The starting design is a 63-residue minibinder modelled against large ribosomal subunit protein uL13 from Haloarcula marismortui. All structures and binding changes here are computed predictions, not measurements.

Target sequence: MSVAEFDADVIVDARDCIMGRVASQVAEQALDGETVAVVNAERAVITGREEQIVEKYEKRVDIGNDNGYFYPKRPDGIFKRTIRGMLPHKKQRGREAFESVRVYLGNPYDEDGEVLDGTSLDRLSNIKFVTLGEISETLGANKTW

Starting design: MIEIKPYEDDDDPKYLKIYIYDDPEDDIEEDIKIVKKALKFVKENNNDPDQIFVLELLLAMLQ

Co-folded model of the target and the binder:
Amino acid sequence: MSVAEFDADVIVDARDCIMGRVASQVAEQALDGETVAVVNAERAVITGREEQIVEKYEKRVDIGNDNGYFYPKRPDGIFKRTIRGMLPHKKQRGREAFESVRVYLGNPYDEDGEVLDGTSLDRLSNIKFVTLGEISETLGANKTW
Amino acid sequence: MIEIKPYEDDDDPKYLKIYIYDDPEDDIEEDIKIVKKALKFVKENNNDPDQIFVLELLLAMLQ
């Protein structure tokens, strides 16, 4: 086995990139038949106030059902579920696309991932943001990144 | 910065194709309207909790 068992057509670097922008492009790449690895997911960012973002995640755990363990708390899980929410994942086309995507904490590959065009958090100094790693810690995930 | 439309030629339940991109001249009020309409569409069609959450998160980030 290689260092990363998943042989990806595209390695995408999520470091300092806005999660939603990355996820929407990755979903499109996967629907086009590419196999995509997203790396450094813990370093991806969500713009906005952390309190509001965490509140949304906690409410999803509560509203969704009796299963509070259903929504992942780890950065790679959160990122992967965001991608799934952008796919028709219960249909065969969307399921196959979703199966062709892997999300990693850190970078298990020997090469750097590419930053997708338009996804990087630009240097706008006044925009509030939070990393997925920070959100995960607030949600109670064990820090393994 | 947000474009949302149904996937064409899909059977029921219909899913939304969501694009999020950088546009410095973006109209936030129009984006809010787009996301709210999309939430109604998803709840009335596929009712997928993952897609609903993505749209709710977008709405929170816009407000």
């Amino acid at each position: 086995m290689s260092v990363a068992e998943f042989d990806a057509d595209v390695i995408v670097d999520a470091r300092d990139c806005i999660m939603g922008r990355v996820a929407s492009q990755v979903a499109e790449q996967a629907l086009d038949g590419e196999t995509v690895a997203v790396v450094n997911a813990e370093r991806a960012v969500i713009t906005g106030r952390e309190e509001q973002i965490v509140e949304k995640y906690e409410k999803r755990v509560d509203i969704g059902n009796d299963n509070g363990y259903f929504y992942p708390k780890r950065p790679d899980g959160i990122f992967k579920r965001t991608i799934r929410g952008m796919l028709p994942h219960k249909k065969q086309r969307g399921r196959e696309a979703f199966e062709s995507v892997r999300v990693y904490l850190g970078n298990p590959y020997d090469e750097d991932g590419e930053v997708l065009d338009g996804t990087s958090l630009d240097r706008l100094s006044n925009i509030k943001f939070v990393t997925l790693g920070e959100i995960s810690e607030t949600l109670g995930a064990n820090k393994t990144w | 910065m947000i474009e949302i439309k149904p996937y064409e030629d899909d059977d029921d339940p219909k899913y939304l194709k969501i694009y999020i991109y950088d546009d410095p001249e973006d109209d936030i009020e129009e984006d809010i309207k787009i996301v709210k309409k999309a939430l109604k569409f998803v709840k009335e069609n596929n009712n997928d909790p993952d897609q609903i959450f993505v749209l709710e998160l977008l709405l929170a980030m816009l407000q």

The binder meets the target in three places. An early loop, from Tyr7 to Tyr15, lies against target Pro88 and Lys91. The second strand and the loop after it run past target Glu28, Ser24 and Arg21. The second helix stretches from target Arg84 across Tyr57 to Ile46. Each mutant is made from and compared with the reference, the best design so far.

## Positions 13, 14 and 61

Binder Pro13 hydrogen-bonds through its backbone to target Lys91, which binder Lys14 only grazes, and Met61 rests on target Ile46. Do P13T, K14Y and M61Y leave binding intact?

No, they impair predicted binding, and the reference stays. Thr13 touches target Lys91 without the backbone bond, Tyr14 finds no lasting partner, and Tyr61 leaves target Ile46 to hydrogen-bond with Thr47. The cost could lie in either the loop or the helix.

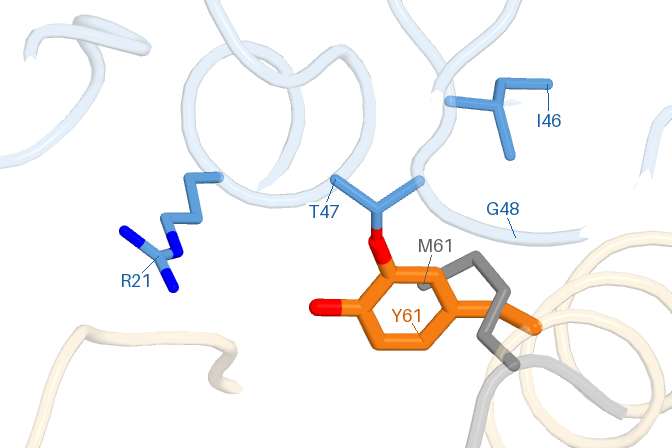
M61Y near target Ile46 and Thr47, with the old side chain gray, the new one orange and target residues blue. Each close-up shows one of several predicted models, with close polar atoms joined by dashes; the discussion ignores those that don't recur across predictions.

## Positions 17 and 61

On the strand, Lys17 forms a salt bridge with target Glu28, while Met61 still leans on target Ile46. What do K17R and M61E do to binding?

They strengthen it in the prediction, and both are carried forward. Arg17 keeps the bridge. Glu61 stays against target Ile46 and adds hydrogen bonds to the side chain and backbone of neighbouring Thr47. A carboxylate plausibly suits this spot because it accepts hydrogen bonds far better than methionine.

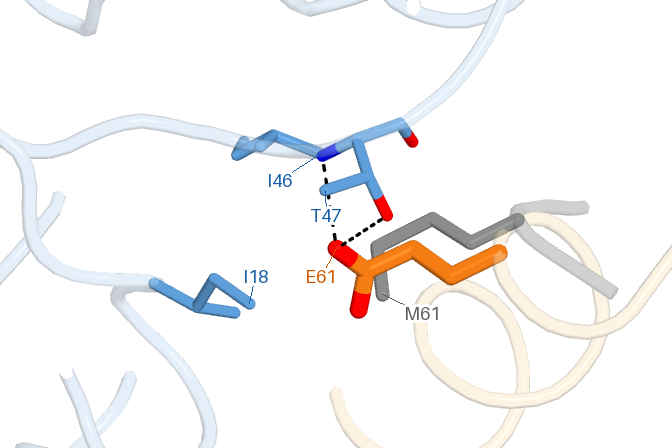
M61E beside target Ile18, Ile46 and Thr47.

## Position 57

Leu57, in the second helix, only brushes target Lys56 and Tyr57. What happens to binding in the L57W mutant?

It is predicted to drop sharply, so leucine stays. Trp57 reaches target Met19, Ile46, Ile53, Tyr57 and Ile78, while binder Phe53 loses target Arg60. Perhaps the bulky ring disturbs how the helix sits. Touching more residues does not guarantee a better fit.

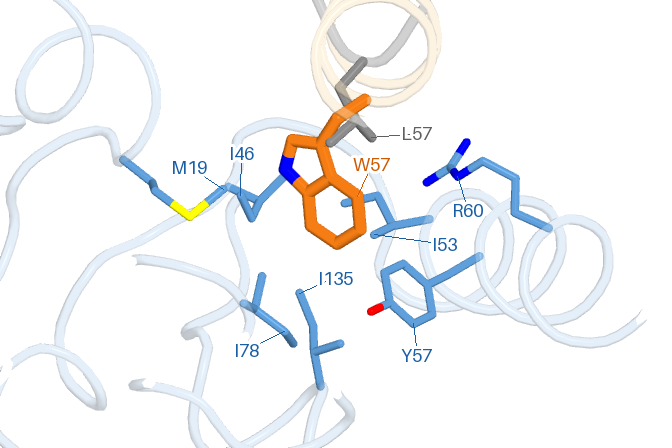
L57W among target Met19, Ile46, Ile53, Tyr57 and Ile78.

## Position 9

In the reference, loop residue Asp9 pairs with target Lys91. If we introduce D9Y, should we expect the binder to improve?

No, expect a probable decline, so Asp9 stays. Tyr9 lies against target Arg93 and bonds to it through the backbone. These contacts may not repay the loss of a negative charge beside a basic target loop.

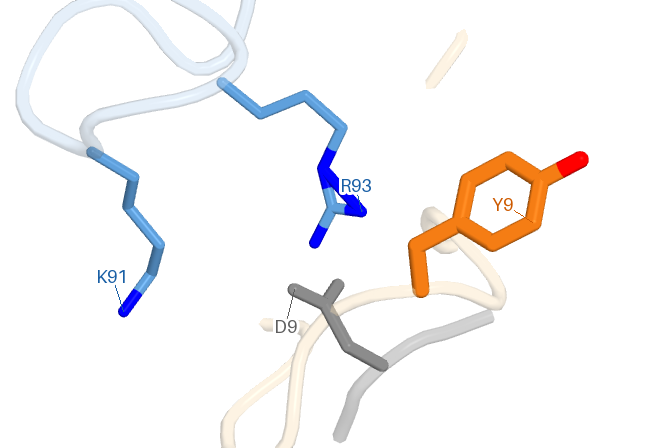
D9Y with target Lys91 and Arg93.

## Position 17

Arg17 lies against target Glu28 in a salt bridge, but also near the positive charge of target Arg93. How does binding shift, if at all, with R17K?

Predicted binding hardly shifts, and the reference keeps arginine. Lys17 makes the same bridge, so either base seems to serve. Since this mutant is the starting design plus M61E alone, it points to Glu61 as the source of the earlier gain.

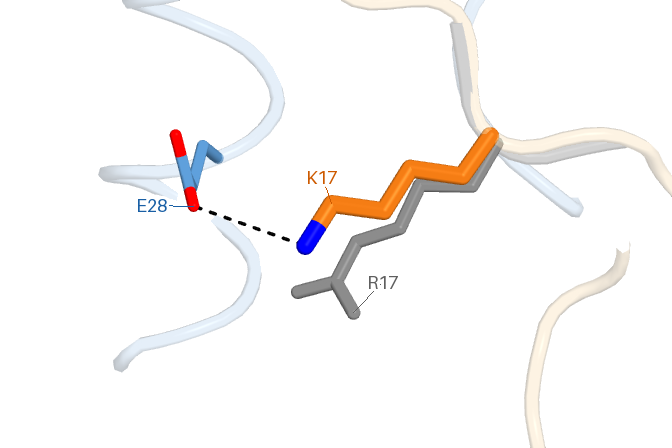
R17K beside target Glu28.

## Positions 20, 47 and 60

Strand residue Ile20 covers target Gly20, Arg21 and Ser24, loop residue Asn47 has no steady partner, and helix residue Ala60 meets target Lys56. Does binding rise after I20V, N47G and A60I?

Yes, modelled binding rises, and all three enter the reference. Val20 preserves the backbone hydrogen bond to target Ser24, Gly47 stays out of contact, and Ile60 reaches target Gln52 as well as Lys56. Fuller packing along the helix may help, though no mutation is isolated.

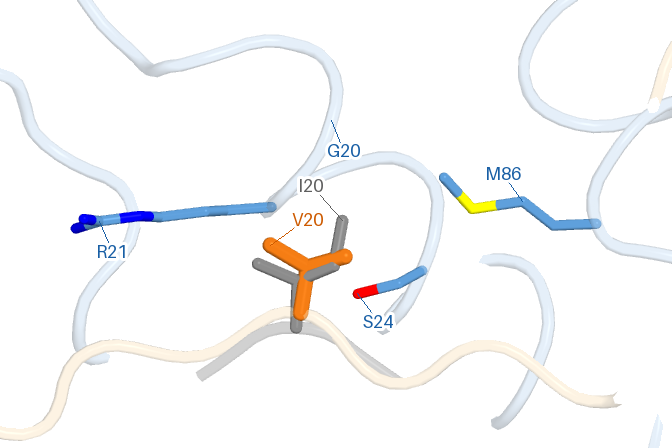
I20V with target Gly20, Arg21, Ser24 and Met86.

## Position 14

Lys14, in the early loop, has no lasting hold on the target. Does K14D leave binding intact?

Yes, predicted binding is essentially untouched, and the mutation is not kept. Asp14 gains a salt bridge to target Lys91 as binder Asp12 loses its own, so one acid may simply replace another.

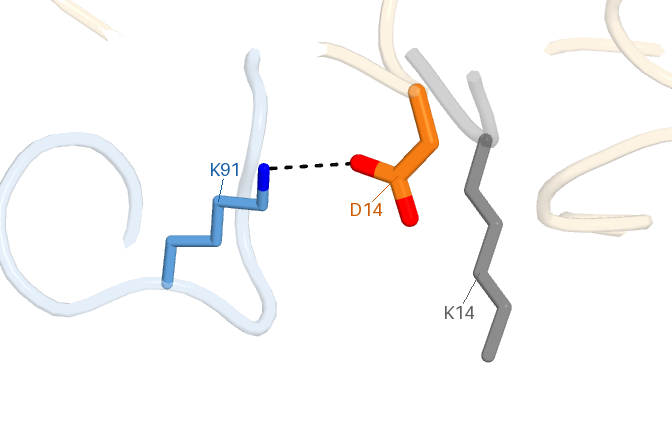
K14D beside target Lys91.

## Positions 22 and 48

Loop residue Asp22 forms a salt bridge with target Arg21 and touches Gly118 there too. Asp48, just before the second helix, hydrogen-bonds to target His89. What do D22H and D48H do to binding?

They greatly weaken computed binding and are dropped. His22 still hydrogen-bonds to target Arg21, and His48 to target His89, but the salt bridge is gone. Removing acids that face a basic surface is the likely cost, although their shares cannot be separated.

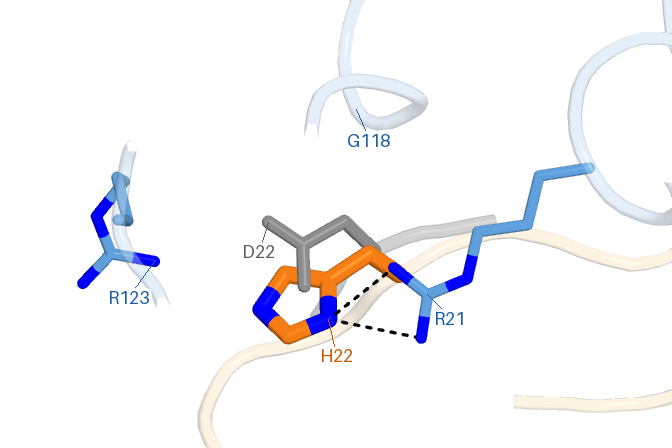
D22H with target Arg21, Gly118 and Arg123.

## Positions 20, 56 and 61

Val20 sits on target Arg21 and Ser24. In the helix, Glu56 pairs with target Lys56, and Glu61 bonds to target Thr47. What happens to binding with V20E, E56Q and E61Q?

It is predicted to go down, and the reference stands. The binder shifts: Glu20 now pairs with target Lys56 and Arg60, Gln61 moves to those same residues, and Gln56 loses contact. Redistributing the charges may have drawn the binder away from a better position.

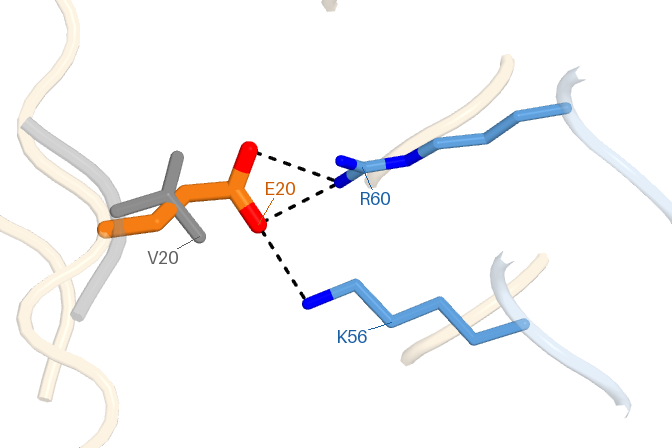
V20E with target Lys56 and Arg60, the old binder laid onto the new pose.

## Positions 17, 19 and 53

Strand residues Arg17 and Tyr19 both meet target Glu28, while helix residue Phe53 lies across target Lys56, Tyr57 and Arg60. Should we expect improvement from R17A, Y19R and F53M?

No, expect no meaningful change, and none is kept. Ala17 lets go of target Glu28, but Arg19 takes over the salt bridge, and Met53 covers the same residues as phenylalanine. The replacements appear to do the old jobs between them.

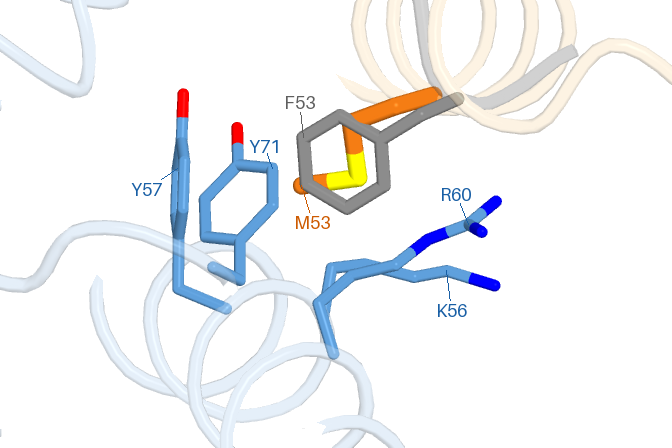
F53M against target Lys56, Tyr57 and Arg60.

## Positions 20 and 61

Val20 contacts target Arg21 and Ser24, and Glu61 holds target Ile46 and Thr47. Which way, if any, does binding shift with V20I and E61F?

It shifts downward in the prediction, so the reference holds. Ile20 keeps valine's contacts and adds target Gly20. Phe61 nestles against target Met19 and Ile46 but cannot hydrogen-bond to Thr47. That loss seems the likelier cause, though the return to isoleucine may contribute.

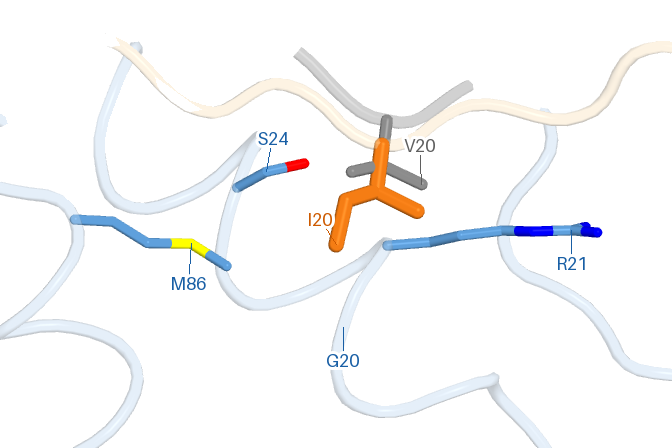
V20I with target Gly20, Arg21, Ser24 and Met86.

## Position 23

Asp23, in the loop after the strand, has no regular target partner. Does binding rise after D23S?

No, predicted binding stays flat, and Asp23 remains. Ser23 is equally unengaged, which suggests that not every acid on this binder matters to the interface.

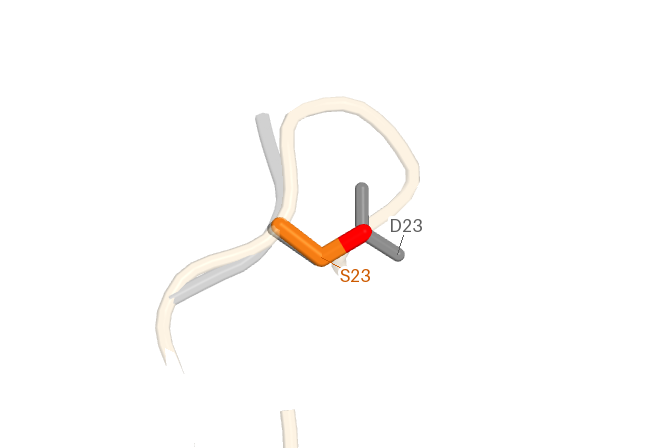
D23S, with no target residue close enough to be drawn.

## Position 13

In the current reference, loop residue Pro13 no longer makes steady contact with the target. Does P13K leave binding intact?

Yes, and it slightly improves predicted binding, so Lys13 is carried forward. The lysine finds no partner either, while distant Asp22 gains a salt bridge to target Arg123. Local contacts do not explain the gain.

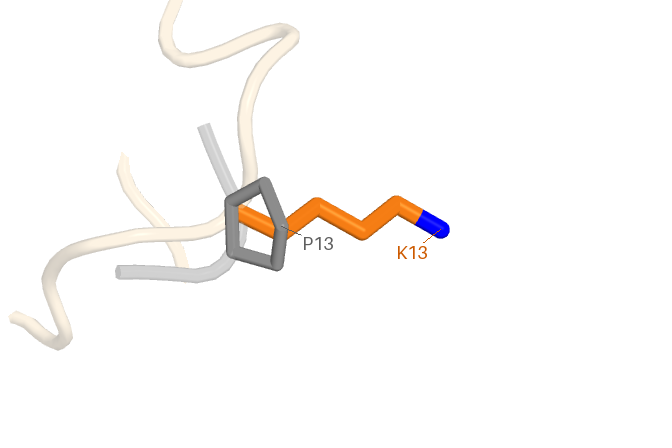
P13K, with no target residue near enough to show.

## Position 17 again

Arg17 still bridges to target Glu28, close to target Arg93. What does R17S do to binding?

It weakens modelled binding, and arginine stays. Ser17 makes no lasting contact. Alanine was tolerated here when Arg19 supplied the bridge, so the likely requirement is a positive charge facing target Glu28 from somewhere on the strand.

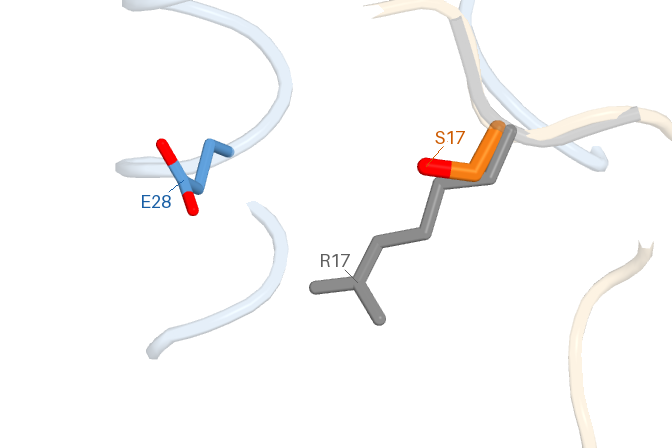
R17S with target Glu28.

## Positions 22 and 36

Asp22 now pairs with target Arg21 and Arg123, whereas Lys36, in the first helix, is out of contact. What happens to binding in the mutant carrying D22Q and K36R?

It is predicted to fall steeply, and neither is kept. Gln22 hydrogen-bonds to target Arg21 but forms no salt bridges, and Arg36 remains unengaged. Together with the histidine mutant, this suggests that position 22 needs the charge itself.

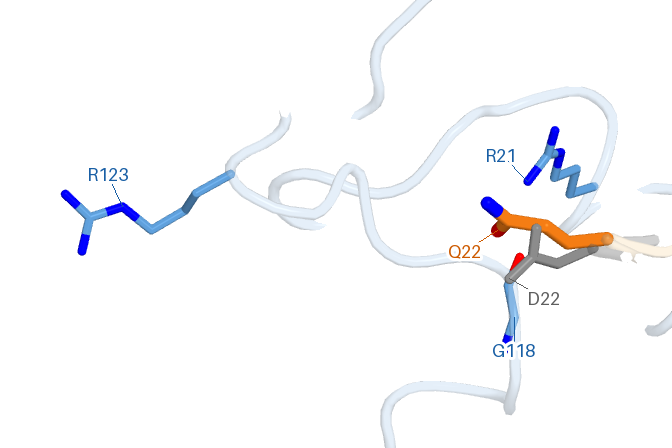
D22Q with target Arg21, Gly118 and Arg123.

## Positions 13, 25 and 31

Loop residues Lys13 and Glu25, and Asp31 in the first helix, all lack steady target contacts. If we introduce K13A, E25D and D31Q, should the binder improve?

No, expect a decline, which leaves the reference unchanged. The new residues make no steady contacts either. Elsewhere, Asp22 loses its bridge to target Arg123, and Asp50 its bridge to target Arg60. The effect is presumably indirect, and its source is unclear.

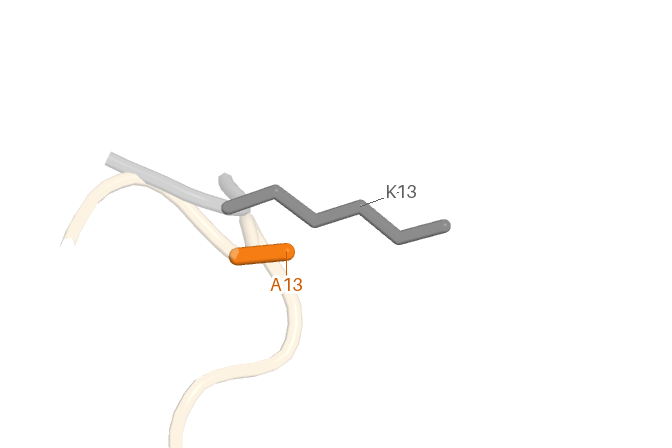
K13A, with no target residue within drawing range.

## Positions 19, 20 and 31

Tyr19 leans on target Glu28. Val20 covers target Gly20, Arg21 and Ser24, bonding to that serine through its backbone, and Asp31 is away from the interface. How does binding shift, if at all, with Y19R, V20Q and D31Q?

Computed binding shifts far downward, and all three are dropped. Arg19 bridges to target Glu28, but Gln20 loses both the packing and the backbone bond at target Ser24. Since Y19R was tolerated in other company, a polar residue at 20 is a reasonable suspect. However, D31Q also appeared in the previous decline.

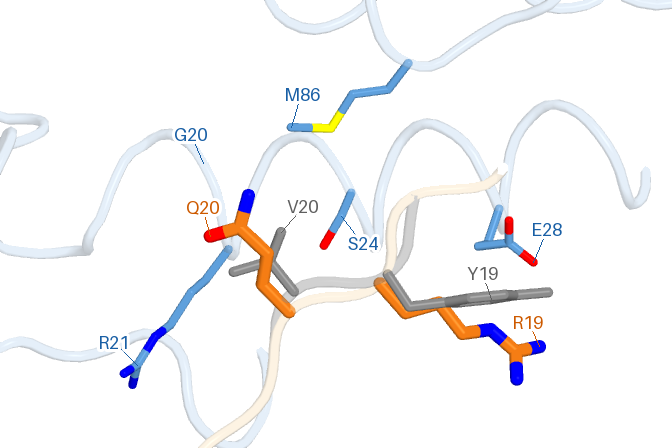
V20Q and Y19R with target Gly20, Arg21, Ser24 and Glu28.

## Positions 10, 14 and 38

Loop residue Asp10 forms a salt bridge with target Lys91, while Lys14 and the first helix's Ala38 have no steady partners. Does binding rise after D10P, K14D and A38G?

Yes, predicted binding rises, and this mutant becomes the reference. Pro10 and Gly38 make no lasting contact, but Asp14 takes over the bridge. Asp11 gains a backbone bond to target Lys91, and Asp12 settles on target Pro88. K14D alone was neutral earlier, so the gain may depend on the combination, perhaps through proline reshaping the loop.

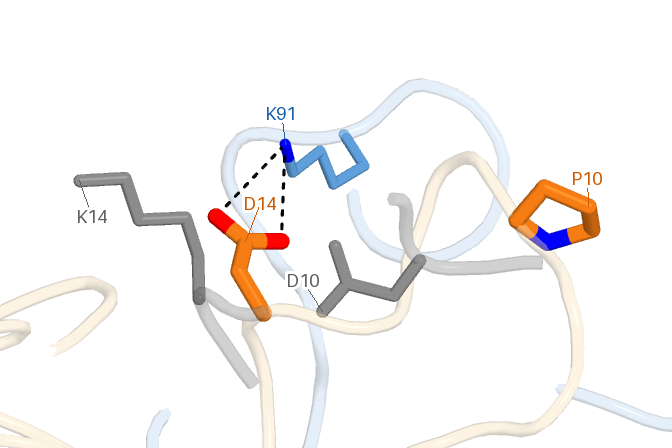
D10P and K14D with target Lys91, the old binder laid onto the new pose.

## Positions 11 and 50

Asp11 bonds through its backbone to target Lys91, and Asp50, early in the second helix, pairs with target Arg81 and Arg84. Do D11Y and D50Y leave binding intact?

No, they severely impair predicted binding and are discarded. Tyr11 keeps the backbone bond. Tyr50 spreads over target Tyr69, Tyr71, Arg81, Arg84 and His89, but without salt bridges. Aromatic packing probably cannot replace that charge pairing, though losing the acid at 11 may also matter.

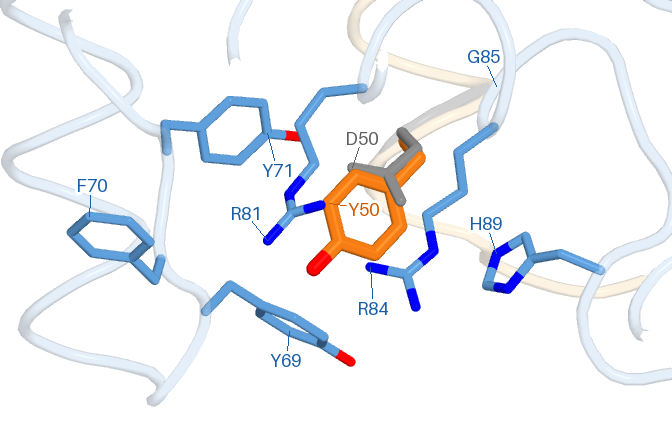
D50Y among target Tyr69, Tyr71, Arg81, Arg84 and His89.

## What the target asks of a binder

The best design overall carries D10P, P13K, K14D, K17R, I20V, A38G, N47G, A60I and M61E. Its predicted binding is far better than the starting design's, and its interface is modelled with confidence.

Final design: MIEIKPYEDPDDKDYLRIYVYDDPEDDIEEDIKIVKKGLKFVKENNGDPDQIFVLELLLIELQ

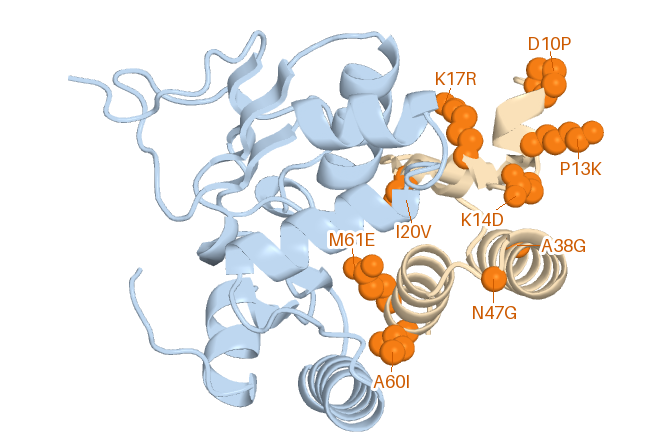
The final complex, with the target pale blue, the binder pale orange and side chains that differ from the start as orange spheres.

The predictions favor charges placed against particular partners. They favor aspartate at binder position 22 for target Arg21 and Arg123, and at 50 for target Arg81 and Arg84, although both lessons come from combined mutations. They also favor glutamate at 61 for target Thr47, an acidic early loop beside target Lys91 and Arg93, and a base facing target Glu28, either arginine or lysine at 17 or possibly arginine at 19.

Between these polar anchors, the favored designs use hydrophobic side chains. Valine or isoleucine at 20 keeps the backbone bond to target Ser24. Phe53, Val54, Leu57 and Ile60 line the helix, with methionine apparently tolerated at 53. Tyr7 and Tyr15 rest on target Pro88, though they, like Val54, were never varied.

The predictions argue against neutralizing positions 22 or 50, leaving target Glu28 without a positive partner, or making position 20 polar. They also disfavor the mutants with large aromatics at 50, 57 or 61, even where those rings touch more of the target.